# Designing a minibinder against a Bacteroidota peptidyl-prolyl cis-trans isomerase

Target sequence: MLNINKIYLIAMFLSLVVSACNRSQSDAYNNNHQPDAIKEQLIHANKAVVKTENQQIDDLVNRYGWDMTTTGTGLRYQVVFSKGGPLISEGQKVSMHYSVRLIDGTEVYNSQQMGILTFETGKGQVVAGLEEAILNFRNHDKARVIIPSFLGHGLSGDGDKIPPKATMIYTIEIIYVE

Starting binder sequence: SKEMALLQLKKALKGAETDEEYEELKKILLELVEEYGDEDFEFYKDAQKVHREIIKAQARLRRKKAQ

Backbone model:
């Protein structure tokens, strides 16, 4: 059984001596006037440019007042309407209306233009974030899903309207399950 | 190493039995991706495969509970 103690031990090794040894093992002191200033500017610029993707998602959720469930990988979902019934399970054929927006609000795809999305769950036919989210929904649910880039199209994007490292916001209506 | 950490995660996945444990594995995986993933595309892809393995295992657990 995985438990917090094992995770804590791994983190302790990484954060305590190994991290210090990795960075300063060959160089216990700093020796860098100009190189450190450049590193600090890069670190500062990264902090200033990079709200983490998680922070950007949290800010968006707060701005819209959405009441979402967050999973361990940072996926967010909210069922906004449900008729009840059984949860969708692996191996079912699902059809849905959808729209996809980027975090800046730009709509990049929708089912009116692209057609209804139909896939079999658990077969890798859609991005991992949608595969994870769909198992929390029921037929005829209307839902929102926020998919961090790791669970979406990742570092490469989709070669079209989803750029590298993009968060995707799905609005969906499930219309058919097997 | 990052490969060792991912291997340890895969081993822990084999022993996981509850939704809470799967959610914790997802958190650990995200931490590894945030630490290593932007600079190592092969690791990033391997991590994506592990995520799909976690989802599949969690789905099997939920199916067993529904029986």
């Amino acid at each position: 059984m995985l438990n917090i103690n094992k995770i804590y031990l791994i983190a302790m090794f990484l954060s305590l001596v190994v991290s210090a040894c990795n960075r300063s093992q060959s160089d216990a002191y700093n020796n860098n006037h100009q190189p450190d200033a450049i590193k600090e500017q890069l670190i500062h610029a990264n902090k200033a440019v990079v709200k983490t993707e998680n922070q950007q998602i949290d800010d968006l959720v707060n701005r819209y007042g959405w009441d979402m469930t967050t999973t361990g990988t940072g996926l967010r979902y909210q069922v906004v309407f449900s008729k009840g019934g059984p949860l969708i399970s692996e191996g079912q054929k699902v059809s849905m209306h959808y729209s996809v927006r980027l975090i800046d609000g730009t709509e990049v795809y929708n089912s009116q233009q692209m057609g209804i999305l139909t896939f079999e769950t658990g077969k890798g036919q859609v991005v991992a974030g949608l595969e994870e989210a769909i198992l929390n929904f029921r037929n005829h649910d209307k839902a929102r899903v926020i998919i961090p880039s790791f669970l979406g199209h990742g570092l490469s994007g989709d070669g079209d309207k989803i750029p590298p490292k993009a968060t995707m916001i799905y609005t969906i209506e499930i219309i058919y399950v097997e | 190493s990052k490969e060792m950490a991912l291997l340890q995660l895969k081993k822990a996945l084999k022993g996981a039995e509850t939704d809470e444990e799967y959610e914790e594995l997802k958190k650990i995986l995200l931490e590894l991706v945030e630490e290593y993933g932007d600079e190592d595309f092969e690791f990033y892809k391997d991590a994506q495969k592990v995520h799909r393995e976690i989802i599949k295992a969690q789905a099997r657990l939920r199916r067993k509970k529904a029986q």

All structures here are computer models of the binder with its target, and the outcomes are predicted from them rather than measured.

## Helices 2 and 3 against the target

The first mutant has threonine in place of Gln48, in binder helix 3, and ranks about level with the starting design. Glutamine packs against the target's Phe150 and hydrogen-bonds to its backbone, whereas the shorter threonine only grazes Phe150 and Ala128. The binder's His51 and Arg52 also lose contacts, while its Phe41 gains one with the target's Ser156. The glutamine's hydrogen bond appears dispensable, but the starting design remains the baseline.

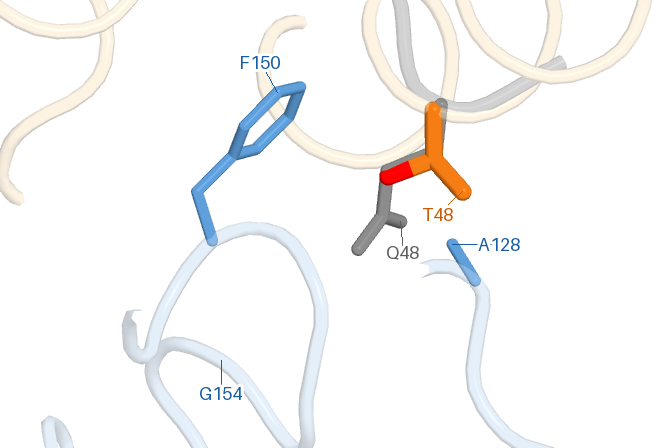
Threonine in place of Gln48 near the target's Ala128, Phe150 and Gly154, with the old side chain gray, the new one orange and target residues blue. Here and below, any dashes link polar atoms that lie close in one sampled model; a bond that most other predictions lack is treated as absent in the text.

Asparagine in place of Lys26, in helix 2, is expected to reduce affinity sharply. Both residues lie against the target's Gly72 and Thr73, but only lysine reaches Glu132 and forms a salt bridge. Losing that charge pair is a likely cause, alongside lost packing by the binder's Lys27 and Phe41. Lysine stays.

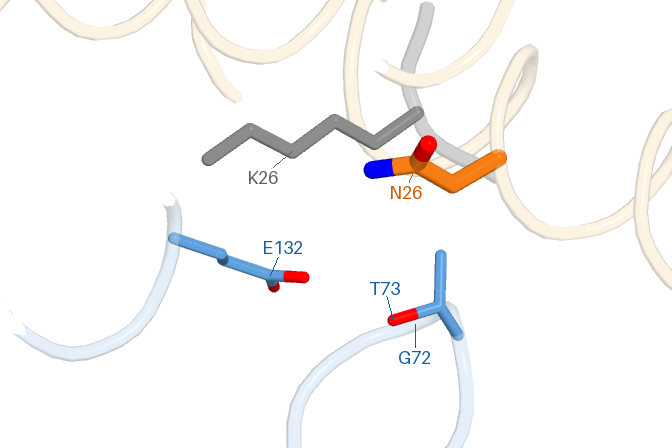
Asparagine in place of Lys26, with the target's Gly72, Thr73 and Glu132.

With glutamate in place of Arg52, in helix 3, the ranking is essentially unchanged. Arginine hydrogen-bonds to the backbone of the target's Val126 and rests on Ala128. Glutamate makes no lasting contact, and the binder shifts, with its His51 now packing on the target's Glu132. The interface seems able to absorb this charge reversal, although the mutation is not kept.

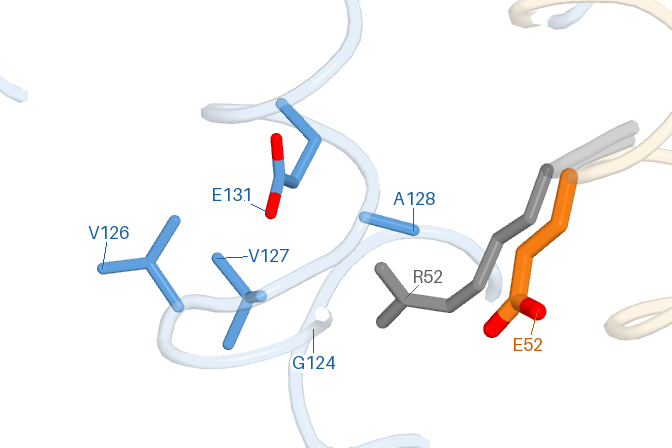
Glutamate in place of Arg52, with the target's Gly124, Val126, Val127, Ala128 and Glu131.

## The later turns of helix 2

Lysine in place of Glu31 is expected to enhance affinity, and this mutant becomes the baseline. Neither side chain touches the target consistently, so contacts do not explain the gain. Longer-range electrostatics or a better charge balance within this glutamate-rich helix could contribute.

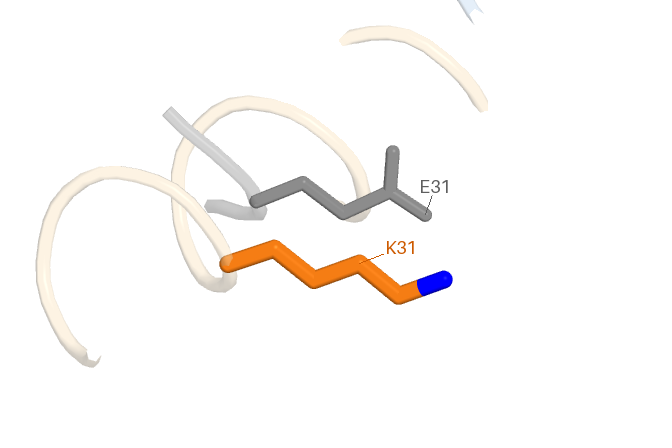
Lysine in place of Glu31, with no target residue near enough to draw.

One turn along, lysine in place of Glu35 ranks alongside the baseline and is not adopted. Glutamate just brushes the target's Asn22. Lysine packs on Cys21 and Asn22, and hydrogen-bonds to Asn22 and the backbones of Val18 and Cys21. These additions bring no predicted benefit, perhaps because exposed polar groups are served about as well by water.

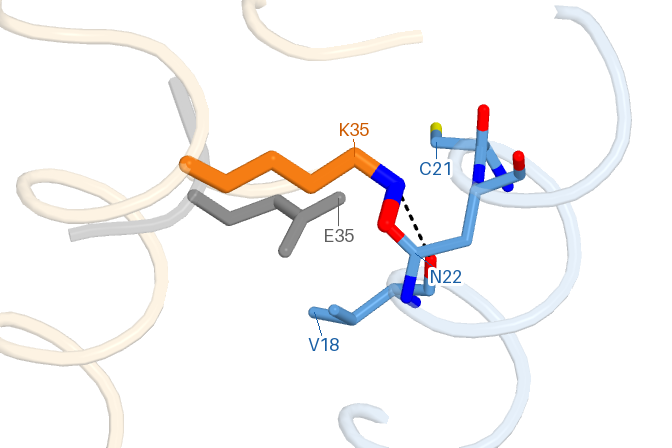
Lysine in place of Glu35, with the target's Val18, Cys21 and Asn22.

## Around the target's Phe150 and Thr73

Methionine in place of Ala47, in helix 3, ranks lower, so alanine is retained. Both pack on the target's Phe150, and the larger residue finds no new partner. Meanwhile, the binder's Tyr44 loses a hydrogen bond to the Phe150 backbone, which suggests that extra bulk disturbs a close fit.

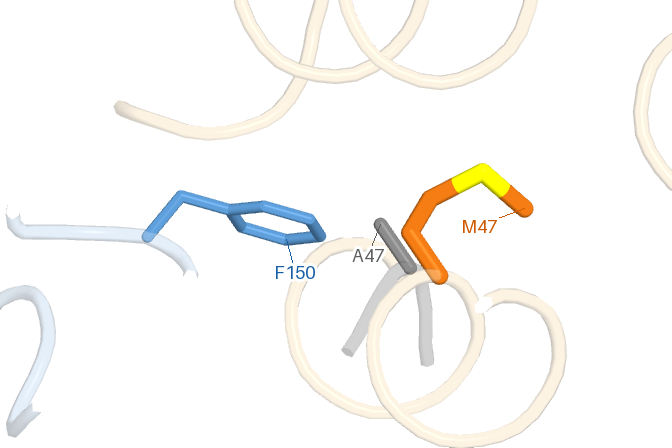
Methionine in place of Ala47, with the target's Phe150.

The mutant with isoleucine in place of Leu30, in helix 2, ranks higher and takes over as the baseline. Leucine packs on the target's Thr73, while isoleucine touches both Thr73 and Phe150. The binder's Lys26 also gains packing against the target's Glu132. Since the two side chains are equal in size, the benefit probably comes from shape, with branching nearer the backbone suiting this nonpolar patch.

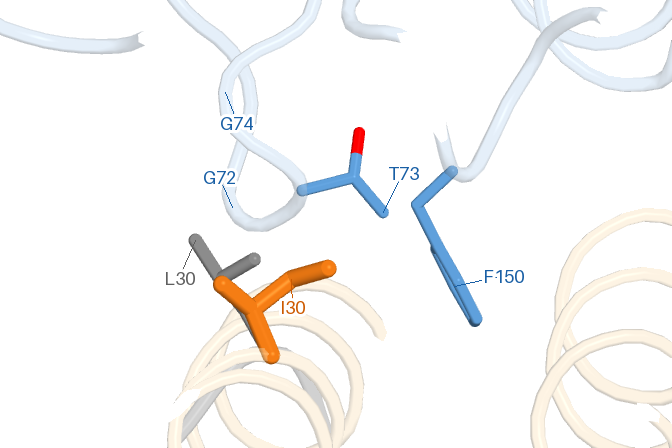
Isoleucine in place of Leu30, with the target's Gly72, Thr73, Gly74 and Phe150.

A large drop in affinity is expected from arginine in place of Lys26. Arginine keeps the packing on the target's Gly72, Thr73 and Glu132, and even the salt bridge, so its own contacts leave the drop unexplained. Elsewhere, the binder's Glu23 moves toward the target's Thr71, and its Arg62 loses a hydrogen bond to Asn136. Taken with the asparagine mutant, this suggests that the site needs lysine's slender shape as well as its charge. The baseline stands.

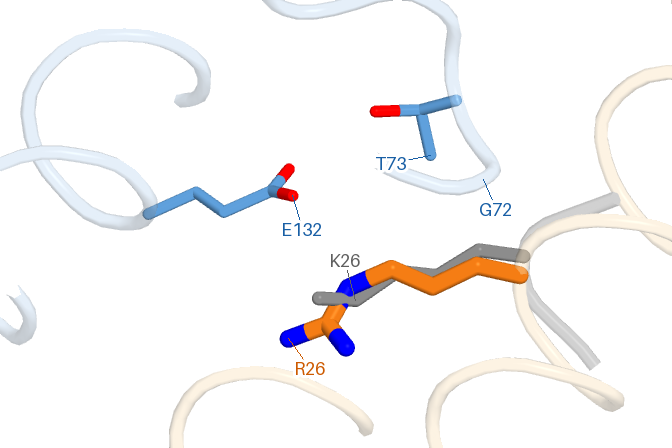
Arginine in place of Lys26, with the target's Gly72, Thr73 and Glu132.

## The end of helix 2

Leucine in place of Glu35 ranks lower and is set aside. The faint contact with the target's Asn22 disappears and leucine finds no steady partner, although the binder's distant Arg63 gains a salt bridge to the target's Glu90. As glutamate and lysine fare alike here, the position may simply prefer a polar side chain to an unburied hydrophobic one.

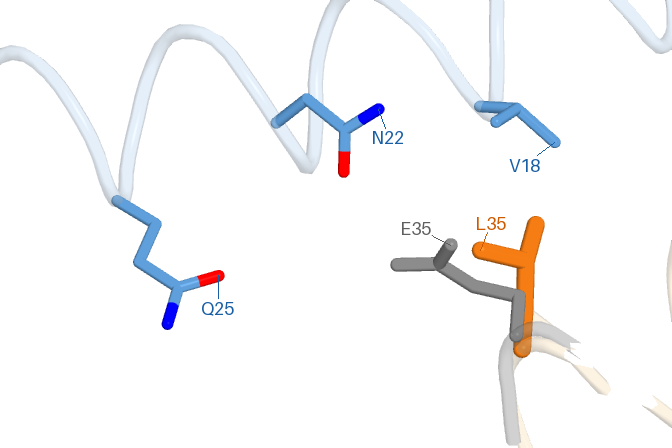
Leucine in place of Glu35, with the target's Val18, Asn22 and Gln25.

Alanine in place of Val33 is also expected to reduce affinity, so valine stays. Alanine still touches the target's Phe150, but with two fewer carbons it presumably covers less of the ring. The salt bridge from binder Arg63 to target Glu90 appears again, without making up the difference.

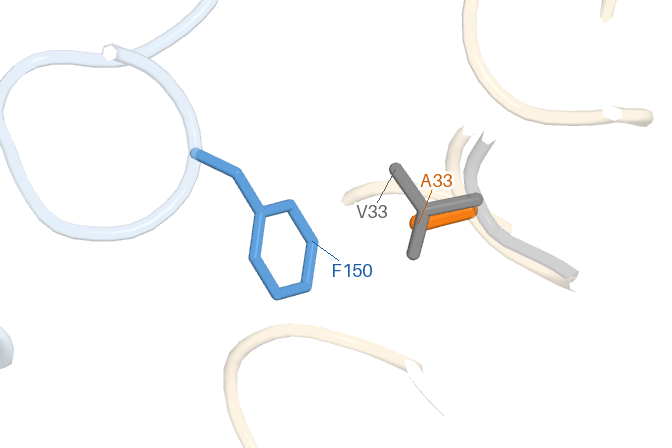
Alanine in place of Val33, with the target's Phe150.

## The rim of the interface

Late in helix 3, aspartate in place of Arg62 ranks lower and is not carried forward. Arginine hydrogen-bonds to the target's Asn136, whereas the short, acidic aspartate makes no stable contact. The binder's Lys26 and Ile55 also lose packing on the target's Glu132 and Ala128, respectively, though Arg63 pairs with Glu90. Arginine's reach may help seat this end of the helix.

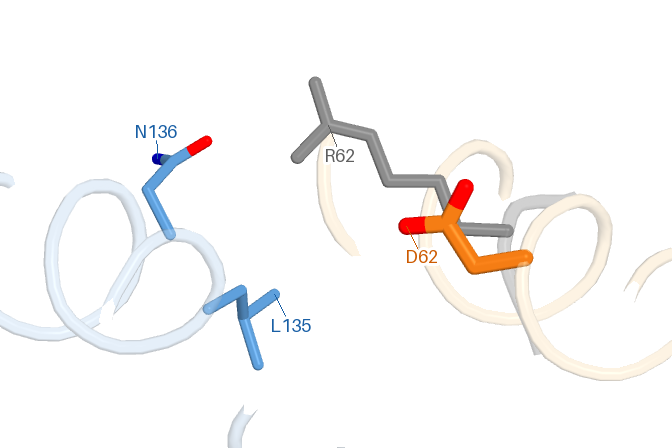
Aspartate in place of Arg62, with the target's Leu135 and Asn136.

Tyrosine in place of Glu23, early in helix 2, ranks far lower, leaving the baseline unchanged. Glu23 hydrogen-bonds to the backbone of the target's Gly72, despite lying near the like-charged Glu132. Tyrosine removes that potential repulsion but only rests against Gly72, and the binder's Lys26, Ile55 and Ala59 each lose a packing contact. The lost hydrogen bond, the bulky ring or both probably outweigh any electrostatic relief.

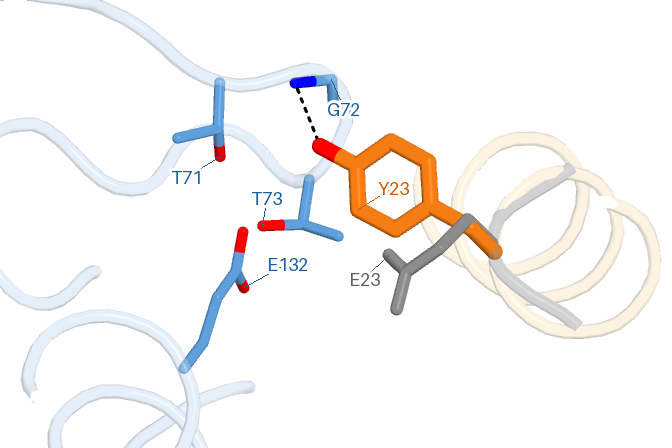
Tyrosine in place of Glu23, with the old binder overlaid on the new pose beside the target's Thr71, Gly72, Thr73 and Glu132.

In helix 1, arginine in place of Gly15 makes no appreciable difference to the ranking and is not kept. Neither residue holds a contact with the target. The binder shifts, its Arg63 pairing with the target's Glu90 while its Glu21 leaves Ile7, apparently with little net effect.

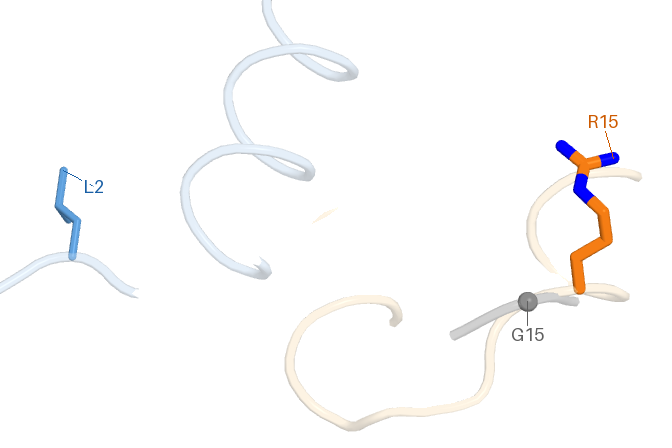
Arginine in place of Gly15, with the target's Leu2.

## The patch formed by Thr73, Phe150 and Leu151

Isoleucine in place of His51, in helix 3, is expected to enhance affinity and joins the baseline. Histidine packs on the target's Ala128 and Leu151 and hydrogen-bonds to Glu132. Isoleucine keeps Leu151 and trades the others for Thr73 and Phe150, while the binder's Lys26 loses its packing on Glu132. Hydrophobic fit seems to be worth more here than the polar bond.

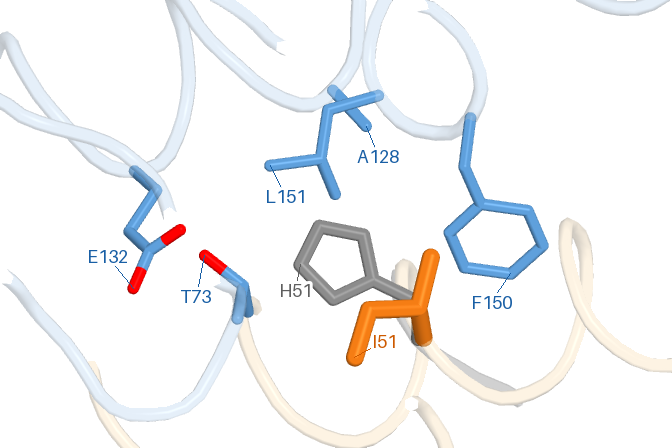
Isoleucine in place of His51, with the target's Thr73, Ala128, Glu132, Phe150 and Leu151.

Valine in place of Ile30 ranks about the same, and isoleucine stays. Valine preserves the contacts with the target's Thr73 and Phe150, although the binder's Gln8, Ala12 and Ile28 each lose a contact with the target's N-terminal helix. Valine and isoleucine both branch at the beta carbon, which supports the idea that this shape matters more than length.

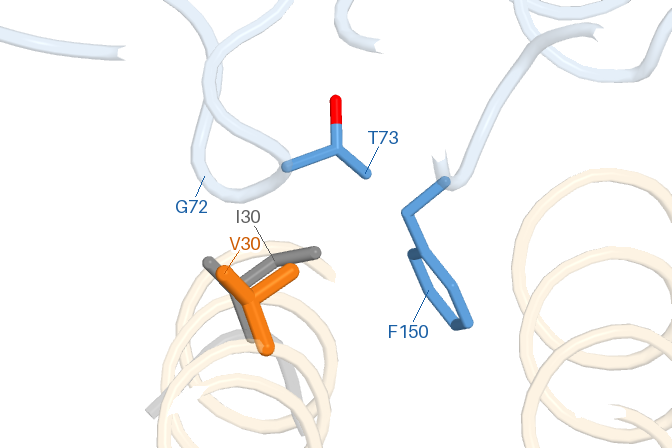
Valine in place of Ile30, with the target's Gly72, Thr73 and Phe150.

## The final design

The best design combines lysine in place of Glu31, isoleucine in place of Leu30 and isoleucine in place of His51. It ranks far higher than the starting design, and its interface is predicted with confidence.

Final sequence: SKEMALLQLKKALKGAETDEEYEELKKILIKLVEEYGDEDFEFYKDAQKVIREIIKAQARLRRKKAQ

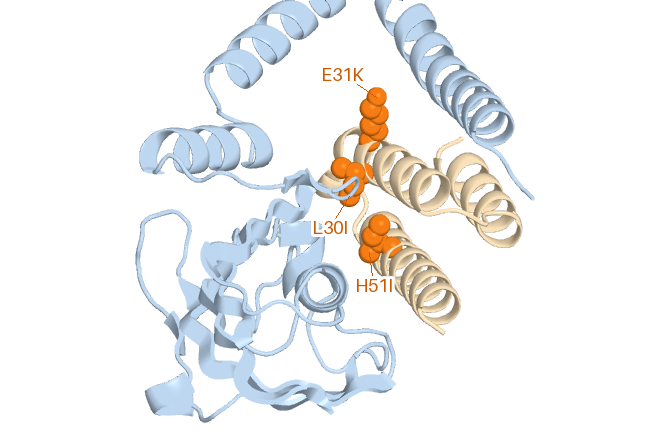
The whole final complex, with the target pale blue, the binder pale orange and the side chains that differ from the start as orange spheres.

## What the target wants from a binder

The predictions favor closely fitted hydrophobic side chains around the target's Thr73, Phe150 and Leu151: isoleucine or valine at binder position 30, isoleucine at 51, valine at 33 and a small alanine at 47. Beside this patch, they favor lysine specifically at 26, paired with the target's Glu132, along with Glu23 at the target's Gly72 loop and Arg62 toward its Asn136. Lysine is preferred to glutamate at 31 despite making no steady contact, while positions 15, 48 and 52 tolerate the substitutions tried.

The models argue against replacing Lys26 even with arginine, putting tyrosine at 23 or aspartate at 62, enlarging Ala47, shrinking Val33, or placing a hydrophobic residue at 35. Extra hydrogen bonds at the rim need not improve predicted affinity, and better packing around the target's Phe150 looks the more dependable route.